The surface that the binder covers takes in an N-terminal loop, a group of strands and a neighbouring helix, and it mixes charged side chains with hydrophobic ones. It belongs to the sigma-B regulation protein RsbU, a phosphoserine phosphatase from Cohnella, of which the sequence here may be a single domain. The binder is an antibody Fv with a heavy and a light chain, and residues are numbered sequentially along each chain, not by an antibody convention.

Target sequence: MSAPVTNDGYGGVSTVGRLLLMQDDLIQEADEAFCRLFGFTPHALTGIRFESILTRASQILYQLHFSPSLRLNGKVEEGRFTLKSGRAETVKIVVAAIAIQEGNEACYELLICQDR

Starting design: VH: EVKLVESGGGLVQPGGSLRLSCATSGFNFETYNMAWVRQPPGKALEWLAFIRHELLGETTDYSASVKGRFTISRDNSQSILYLQMNTLRAEDSATYYCARLRPFRKSIHYWGQGTLVTVSA VL: QVLMTQTPLSLPVSLGDQASISCRSSQSLDYGGFPPYLEWYLQKPGQSPKLLIYKVSNRASGVPDRFSGSGSGTDFTLKISRVEAEDLGVYYCFQRSHSPPTFGGGTKLEIK

Predicted starting complex, target first:
Amino acid sequence: MSAPVTNDGYGGVSTVGRLLLMQDDLIQEADEAFCRLFGFTPHALTGIRFESILTRASQILYQLHFSPSLRLNGKVEEGRFTLKSGRAETVKIVVAAIAIQEGNEACYELLICQDR
Amino acid sequence: EVKLVESGGGLVQPGGSLRLSCATSGFNFETYNMAWVRQPPGKALEWLAFIRHELLGETTDYSASVKGRFTISRDNSQSILYLQMNTLRAEDSATYYCARLRPFRKSIHYWGQGTLVTVSA
Amino acid sequence: QVLMTQTPLSLPVSLGDQASISCRSSQSLDYGGFPPYLEWYLQKPGQSPKLLIYKVSNRASGVPDRFSGSGSGTDFTLKISRVEAEDLGVYYCFQRSHSPPTFGGGTKLEIK
């Protein structure tokens, strides 16, 4: 079996990885593109806070600006952070996010790509 | 409270065109991936086309059977999904469903009631 | 394109029976060690389809636990442990691991 580079769940190749976060910023799910782009396995991500895979400077920016804006406005179109990848490398990323509702749970979908 | 209402179906001659509309309400349309699926009378479902939400650039994908003839599009300000169908053939006769995908998991969760397209002379 | 073959085409049952529906793909749906994008839909007479199962084995919200999905590679199964009248209709498997996404031909679950 040959593994593709990325997959968005409709057979396409994607340079955008996606995370599903709970309101407390715990990662509930990562898509295949995120895991392959940034070197994670899905079980390594489930149940940890998203900020824990950012550098400390990026954790501060996320907590002070990005997360509150997302809660207030339901959408953030762009945030720039540095990710600690599953390959033990730092990677600059661009993040967009939307608040979504699944049944009676409010969640966030994060769209993440490399910042070149 | 989520509502998807297709319209624009009808009788058309081979080679003709139709534009289907799907009026949506009860959700923030611009943040949802959307699709069209059809079902010929008495036959299986067929996936046709998919359009991604605003933050994913509204990029599209098509089945081979309709690529080049059909165009999926969206008007996020009016919360309407469209399917422009050109060069229609008899095998395009079907009920056409508008569909909203689940935000993250992208399963087809909400379906409209469908609109019937009949292509015959 | 990936061909999805469902068997049987028609499955007559008595209420309370266990039912088993097979879906076979022409190519493996395995993708990078992740569960395949394989889903099951039920279309009741005169209605639009409804999602039952996603990613092989996960029940959608509101779907009773008598429905279960399993499988990997090219072979997938939907089981109904005790068929109820509300379960009657046409079942479709659907893959979106490969472009374009494709449905199976359907299996009609009906009273014998």

All structures and binding outcomes are computational predictions, and none has been measured. Each variant is built on and compared with the reference, the best design up to that point, which at first is the starting design.

The first variant carries light p.Lys55Leu, and predicted affinity falls. Light Lys55, in CDR-L2, forms a salt bridge with target Glu29, whereas leucine finds no lasting contact. The loss of a positive partner for this carboxylate is the likely cost, and the lysine is kept.

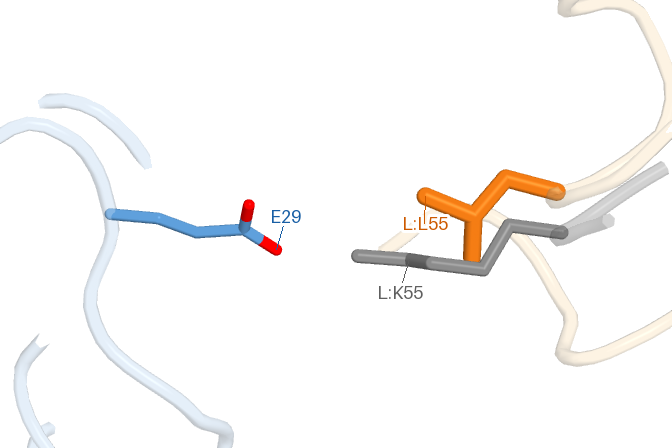
Light p.Lys55Leu is shown with target Glu29, with the old side chain in gray, the new one in orange and target residues in blue, as in all the close-ups. Dashes in these pictures mark polar contacts in a single prediction; a bond that most other predictions lack is treated as absent in the text.

With heavy p.Leu56Ala, light p.Tyr31Ser and light p.His98Lys together, predicted affinity rises. In CDR-L1, light Tyr31 rests against target Asn7 and Glu32, while the smaller serine hydrogen bonds to target Glu32 and Arg36, a plausible fit for this charged helix. In CDR-H2, heavy Leu56 lies against target Val16 and Leu111, and alanine only grazes the latter. Light position 98, in CDR-L3, trades a marginal contact with target Gly11 for one with Asn7.

Nearby, heavy His53 gains a hydrogen bond to target Glu109, heavy Leu55 reaches target Ala96, and light Phe34 meets target Arg36. Heavy Glu54 also no longer sits close to the like charge of target Glu77. No single substitution can be credited, and all three pass into the new reference.

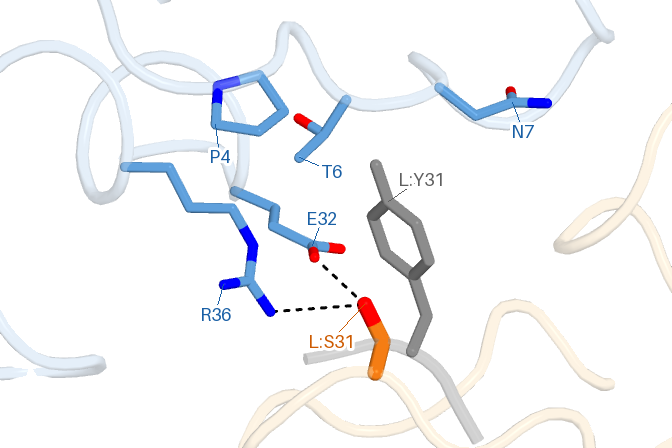
Light p.Tyr31Ser is shown with target Pro4, Thr6, Asn7, Glu32 and Arg36.

Combining heavy p.His53Asn, heavy p.Lys106Val and light p.Tyr37Arg makes predicted affinity fall sharply. In the reference, heavy His53 bonds to target Glu109, and light Tyr37 lies over target Asp8 and Gly9. Heavy Lys106, in CDR-H3, pairs with target Asp8 and holds Tyr10 through packing and a backbone hydrogen bond, although it lies near the positive Arg18. The variant cannot be placed reliably on the target, so its contacts are unknown and the damage cannot be apportioned. None of these substitutions is retained.

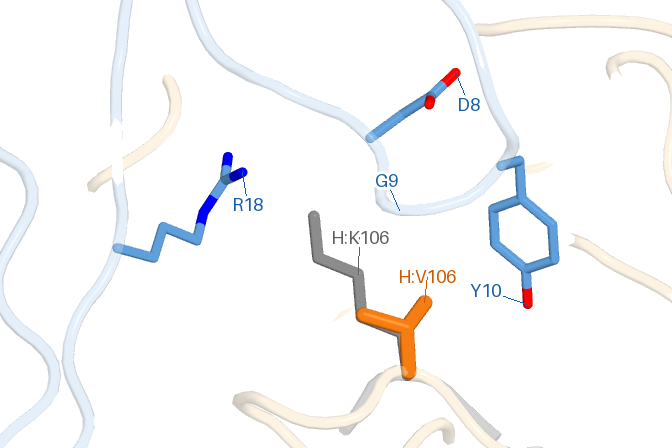
Heavy p.Lys106Val is shown with target Asp8, Gly9, Tyr10 and Arg18.

The next variant joins heavy p.Pro103Ile, light p.Phe34Asp and light p.Arg96Leu, and predicted affinity falls steeply. The original residues serve separate patches: heavy Pro103 meets target Ile100, light Phe34 covers target Glu32, Cys35, Arg36 and Pro42, and light Arg96 lies along target Gly9 and Tyr10. No dependable binding arrangement emerges for the variant. Aspartate would replace an aromatic face with a negative charge beside target Glu32, and losing proline could loosen CDR-H3, but neither explanation is tested alone. The reference stands.

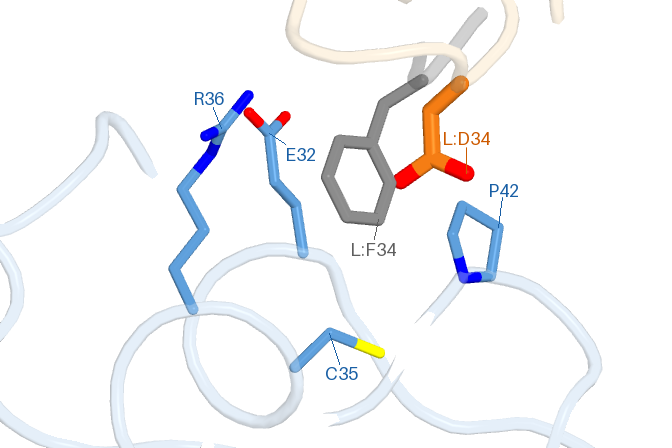
Light p.Phe34Asp is shown with target Glu32, Cys35, Arg36 and Pro42, with the variant laid onto the earlier design's pose.

Light p.Gly33Asp leaves predicted affinity essentially unchanged. The CDR-L1 glycine only brushes target Pro42, and aspartate makes no consistent contact, though heavy Phe104 picks up target Asp31. This position appears peripheral enough to tolerate a charge, and the substitution is not adopted.

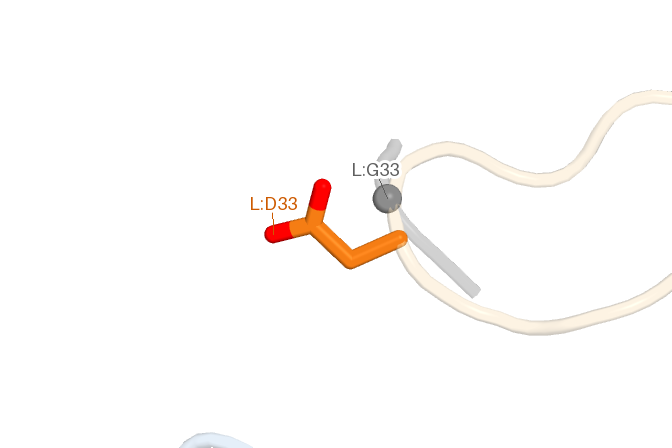
Light p.Gly33Asp is shown, with no target residue close enough to be drawn.

Under heavy p.Leu101Ile, predicted affinity falls. Both side chains at this CDR-H3 position contact target Tyr10, so the visible differences lie elsewhere. Heavy Phe104 gains contact with target Ala30 but loses its backbone hydrogen bond to target Arg18, and heavy His53 loses its bond to target Glu109. Isoleucine branches close to the backbone and may disturb how the loop sits. The reference keeps leucine.

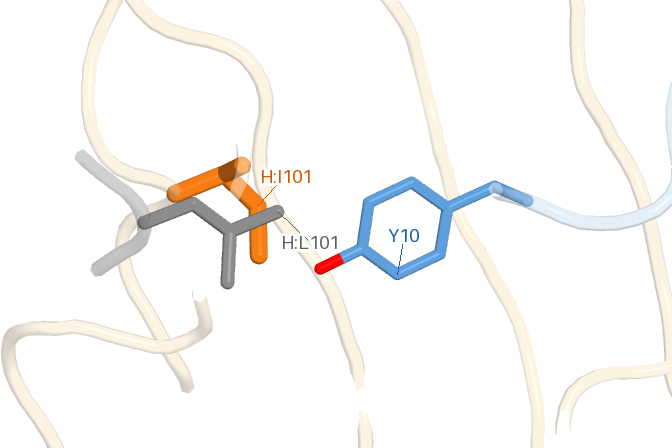
Heavy p.Leu101Ile is shown with target Tyr10.

Heavy p.Ser107Ile, further along the same loop, lowers predicted affinity. Serine touches target Tyr10 only lightly, and isoleucine has no stable target partner, while heavy Phe104 gains contact with target Asp31. These small differences do not explain the decline, although a bulky branched residue could affect the shape of the loop. Serine remains.

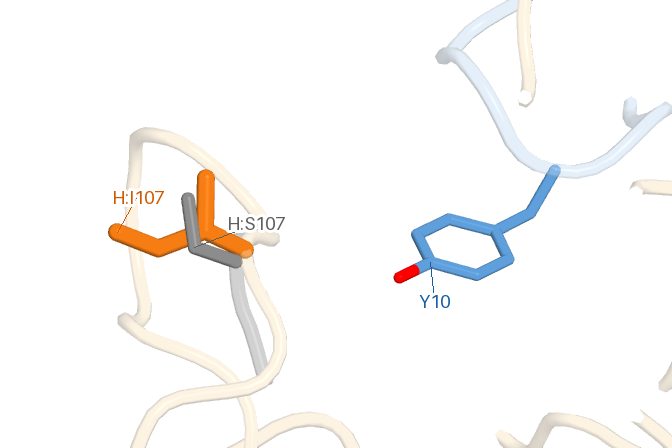
Heavy p.Ser107Ile is shown with target Tyr10.

When heavy p.Phe104Ala is introduced, predicted affinity falls by a wide margin. Heavy Phe104, in the middle of CDR-H3, nestles among target Arg18, Leu19, Leu20, Glu29 and Glu109, and its backbone hydrogen bonds to target Arg18 and Glu102. With alanine, the model finds no convincing complex. A methyl group cannot cover the leucines and the aliphatic parts of the charged side chains as the ring does. Because this is the only substitution, it strongly suggests that the phenylalanine is an anchor, and the ring is retained.

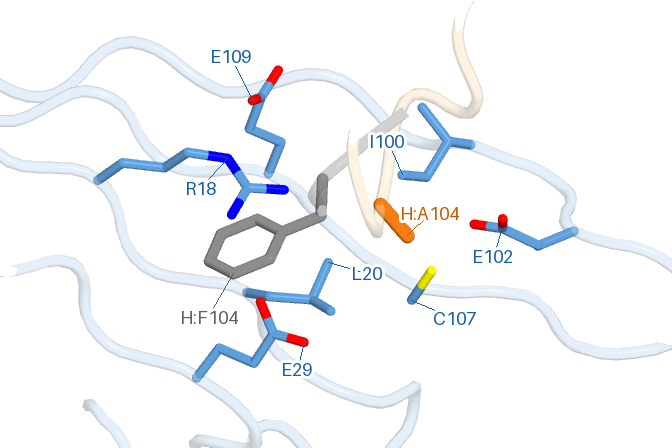
Heavy p.Phe104Ala is shown with target Arg18, Leu20, Glu29, Ile100, Glu102, Cys107 and Glu109.

For heavy p.Phe104Asn combined with light p.Lys55Tyr and light p.Arg96Leu, the fall in predicted affinity is large. The variant replaces the anchoring ring with a small polar group, removes the charge that pairs with target Glu29, and alters the side chain against target Gly9 and Tyr10. Its placement is too uncertain for new contacts to be described. The result agrees with the single substitutions at heavy 104 and light 55, but says nothing separate about light Arg96. The reference is unchanged.

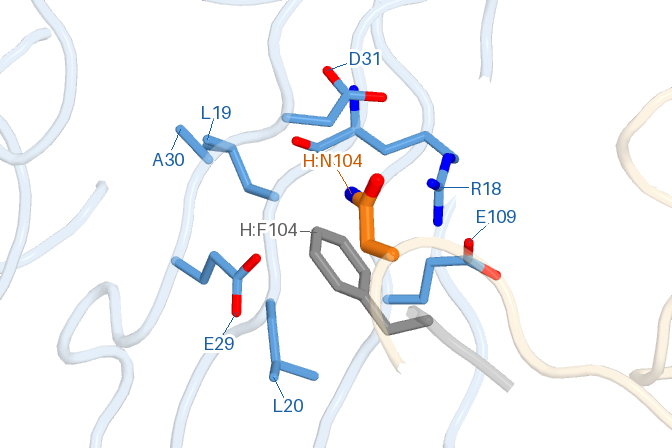
Heavy p.Phe104Asn is shown with target Arg18, Leu19, Leu20, Glu29, Ala30, Asp31 and Glu109, with the variant laid onto the earlier design's pose.

Predicted affinity rises with heavy p.Leu101Ala. Alanine gives up the leucine's contact with target Tyr10, but heavy Asp61 in the framework now meets target Gly11. Light Gln27, in CDR-L1, also reaches target Ser2 and hydrogen bonds to the backbone of Ala3. Since isoleucine keeps the tyrosine contact and fares worse than leucine, a small side chain may be what lets the target's N-terminal loop settle against both chains. This variant becomes the reference.

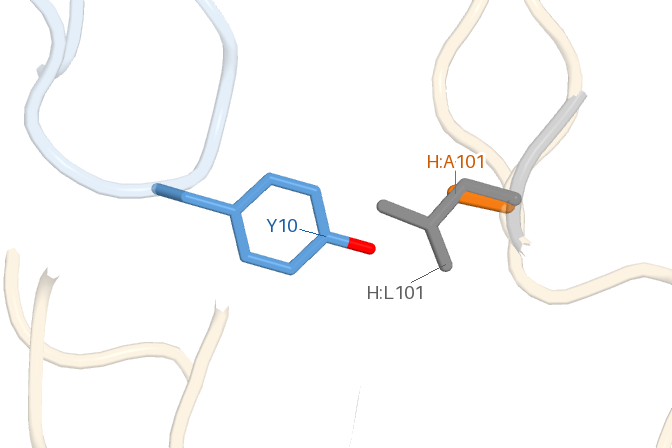
Heavy p.Leu101Ala is shown with target Tyr10.

The substitution heavy p.Lys106Asn raises predicted affinity. Lysine forms a salt bridge with target Asp8, but at the price of lying near target Arg18. Asparagine hydrogen bonds to the backbone of target Asp8 instead, and preserves both the packing and the backbone bond with Tyr10. Relief of charge repulsion plausibly outweighs the lost salt bridge and the lost contact between heavy Asp61 and target Gly11. Valine, tried earlier in a combination, is also neutral but has no polar side chain to offer. Asparagine is carried into the reference.

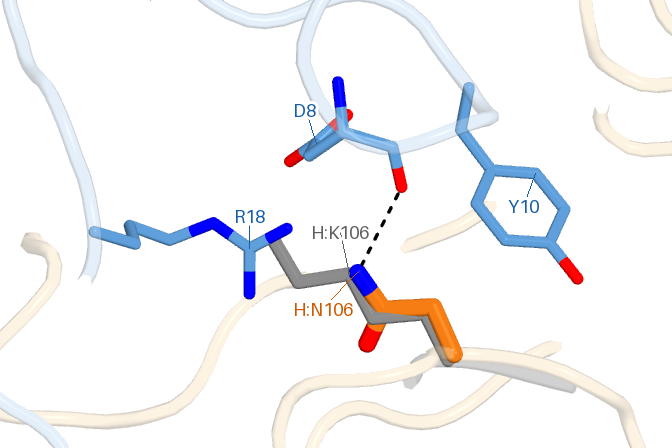
Heavy p.Lys106Asn is shown with target Asp8, Tyr10 and Arg18.

With light p.Tyr37Lys, predicted affinity holds about level. The CDR-L1 tyrosine lies against target Asp8 and Gly9, whereas lysine keeps the Gly9 contact and hydrogen bonds to the backbone of target Asn7. One interaction seems to compensate for the other, so an aromatic ring does not appear essential here. The reference keeps tyrosine.

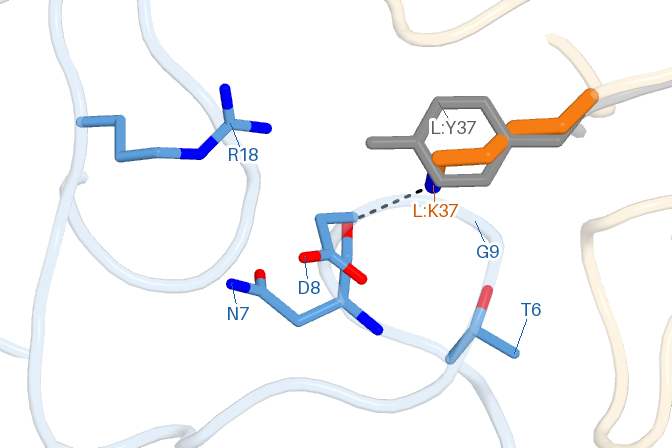
Light p.Tyr37Lys is shown with target Thr6, Asn7, Asp8, Gly9 and Arg18.

A variant bearing heavy p.Pro103Ile, heavy p.Arg105His and light p.Phe34Thr shows a steep fall in predicted affinity. The binder shifts on the target, with heavy position 103 moving from target Ile100 to Cys113. Heavy Arg105 forms salt bridges with target Glu29 and Glu102, whereas the largely uncharged histidine lies against target Leu111. Threonine at light 34 loses the ring's contacts with target Glu32, Cys35 and Pro42.

Heavy His53 and Leu55 also let go of target Glu109, Glu77 and Ala96, and a new bond from light Tyr37 to the backbone of target Asn7 apparently does little to compensate. The individual contributions cannot be separated, and all three substitutions are discarded.

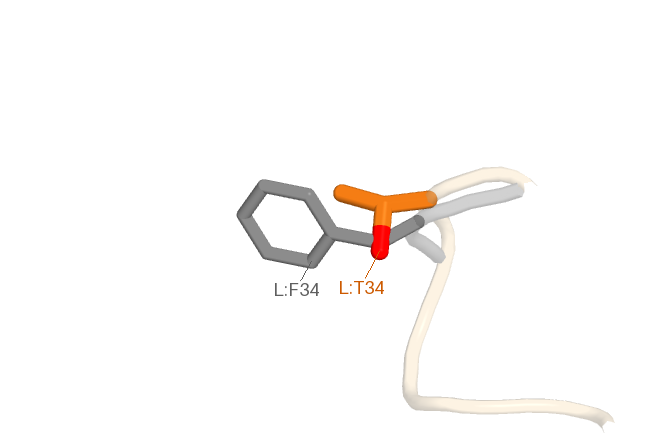
Light p.Phe34Thr is shown with the old binder laid onto the new pose and no target residue close enough to be drawn.

On introducing heavy p.Arg52Tyr in CDR-H2, predicted affinity falls. Arginine forms a salt bridge with target Asp8, while tyrosine only skims target Thr6, Asp8 and Tyr10. Heavy Asn106 switches its bond from the backbone of target Asp8 to the side chain, heavy Asp61 engages target Gly11, and light Gln27 releases target Ser2 and Ala3. The target aspartate seems to need this positive partner, perhaps all the more with heavy Lys106 gone. Arginine stays.

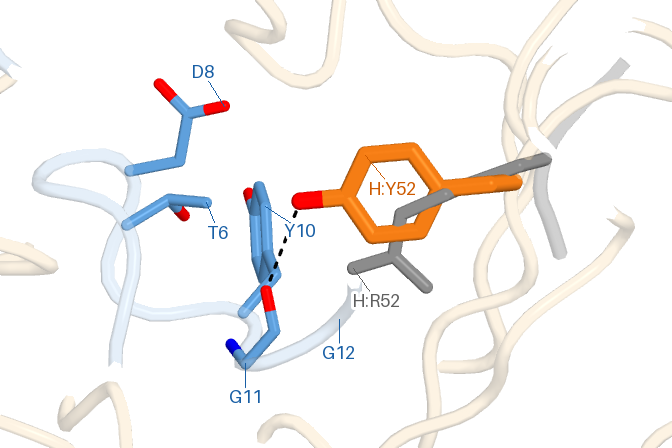
Heavy p.Arg52Tyr is shown with target Thr6, Asp8, Tyr10, Gly11 and Gly12.

The best design overall therefore carries heavy p.Leu56Ala, p.Leu101Ala and p.Lys106Asn, with light p.Tyr31Ser and p.His98Lys. Its predicted affinity is far above that of the starting design, and its interface is modelled with confidence. In that model, light Gln27 and light residues 96 to 99 also hold the target's N-terminus from Ser2 to Thr6.

Final design: VH: EVKLVESGGGLVQPGGSLRLSCATSGFNFETYNMAWVRQPPGKALEWLAFIRHELAGETTDYSASVKGRFTISRDNSQSILYLQMNTLRAEDSATYYCARARPFRNSIHYWGQGTLVTVSA VL: QVLMTQTPLSLPVSLGDQASISCRSSQSLDSGGFPPYLEWYLQKPGQSPKLLIYKVSNRASGVPDRFSGSGSGTDFTLKISRVEAEDLGVYYCFQRSKSPPTFGGGTKLEIK

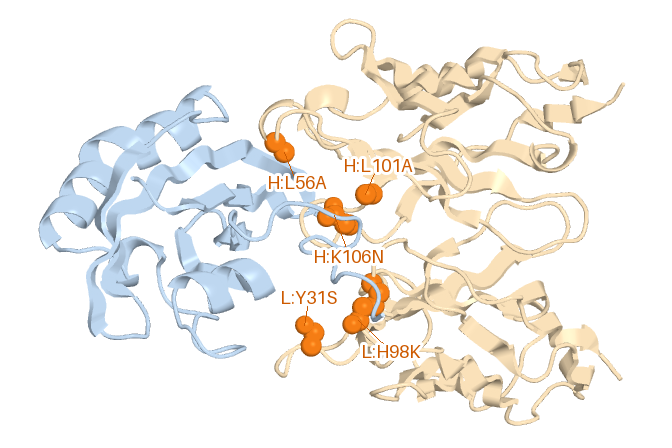
The final complex is shown with the target in pale blue, the binder in pale orange and the side chains that differ from the start as orange spheres.

For this target, the predictions favor a large hydrophobic ring at heavy 104, seated against target Arg18, Leu19 and Leu20. They favor positive side chains opposite the target's carboxylates, with heavy Arg52 at Asp8 and light Lys55 at Glu29. Near target Arg18, however, they prefer a neutral hydrogen-bonding residue at heavy 106, and beside target Tyr10 they prefer a small one at heavy 101. Evidence from combined substitutions alone supports a small polar light Ser31 facing the target helix, an aromatic light Phe34 beside it, heavy Pro103 against target Ile100, and heavy Arg105 between target Glu29 and Glu102. Light positions 33 and 37 allow some latitude. The changes to avoid, by these predictions, are shrinking the anchoring ring, removing the charges at heavy 52 or light 55, and placing a bulky branched side chain such as isoleucine at heavy 101 or 107.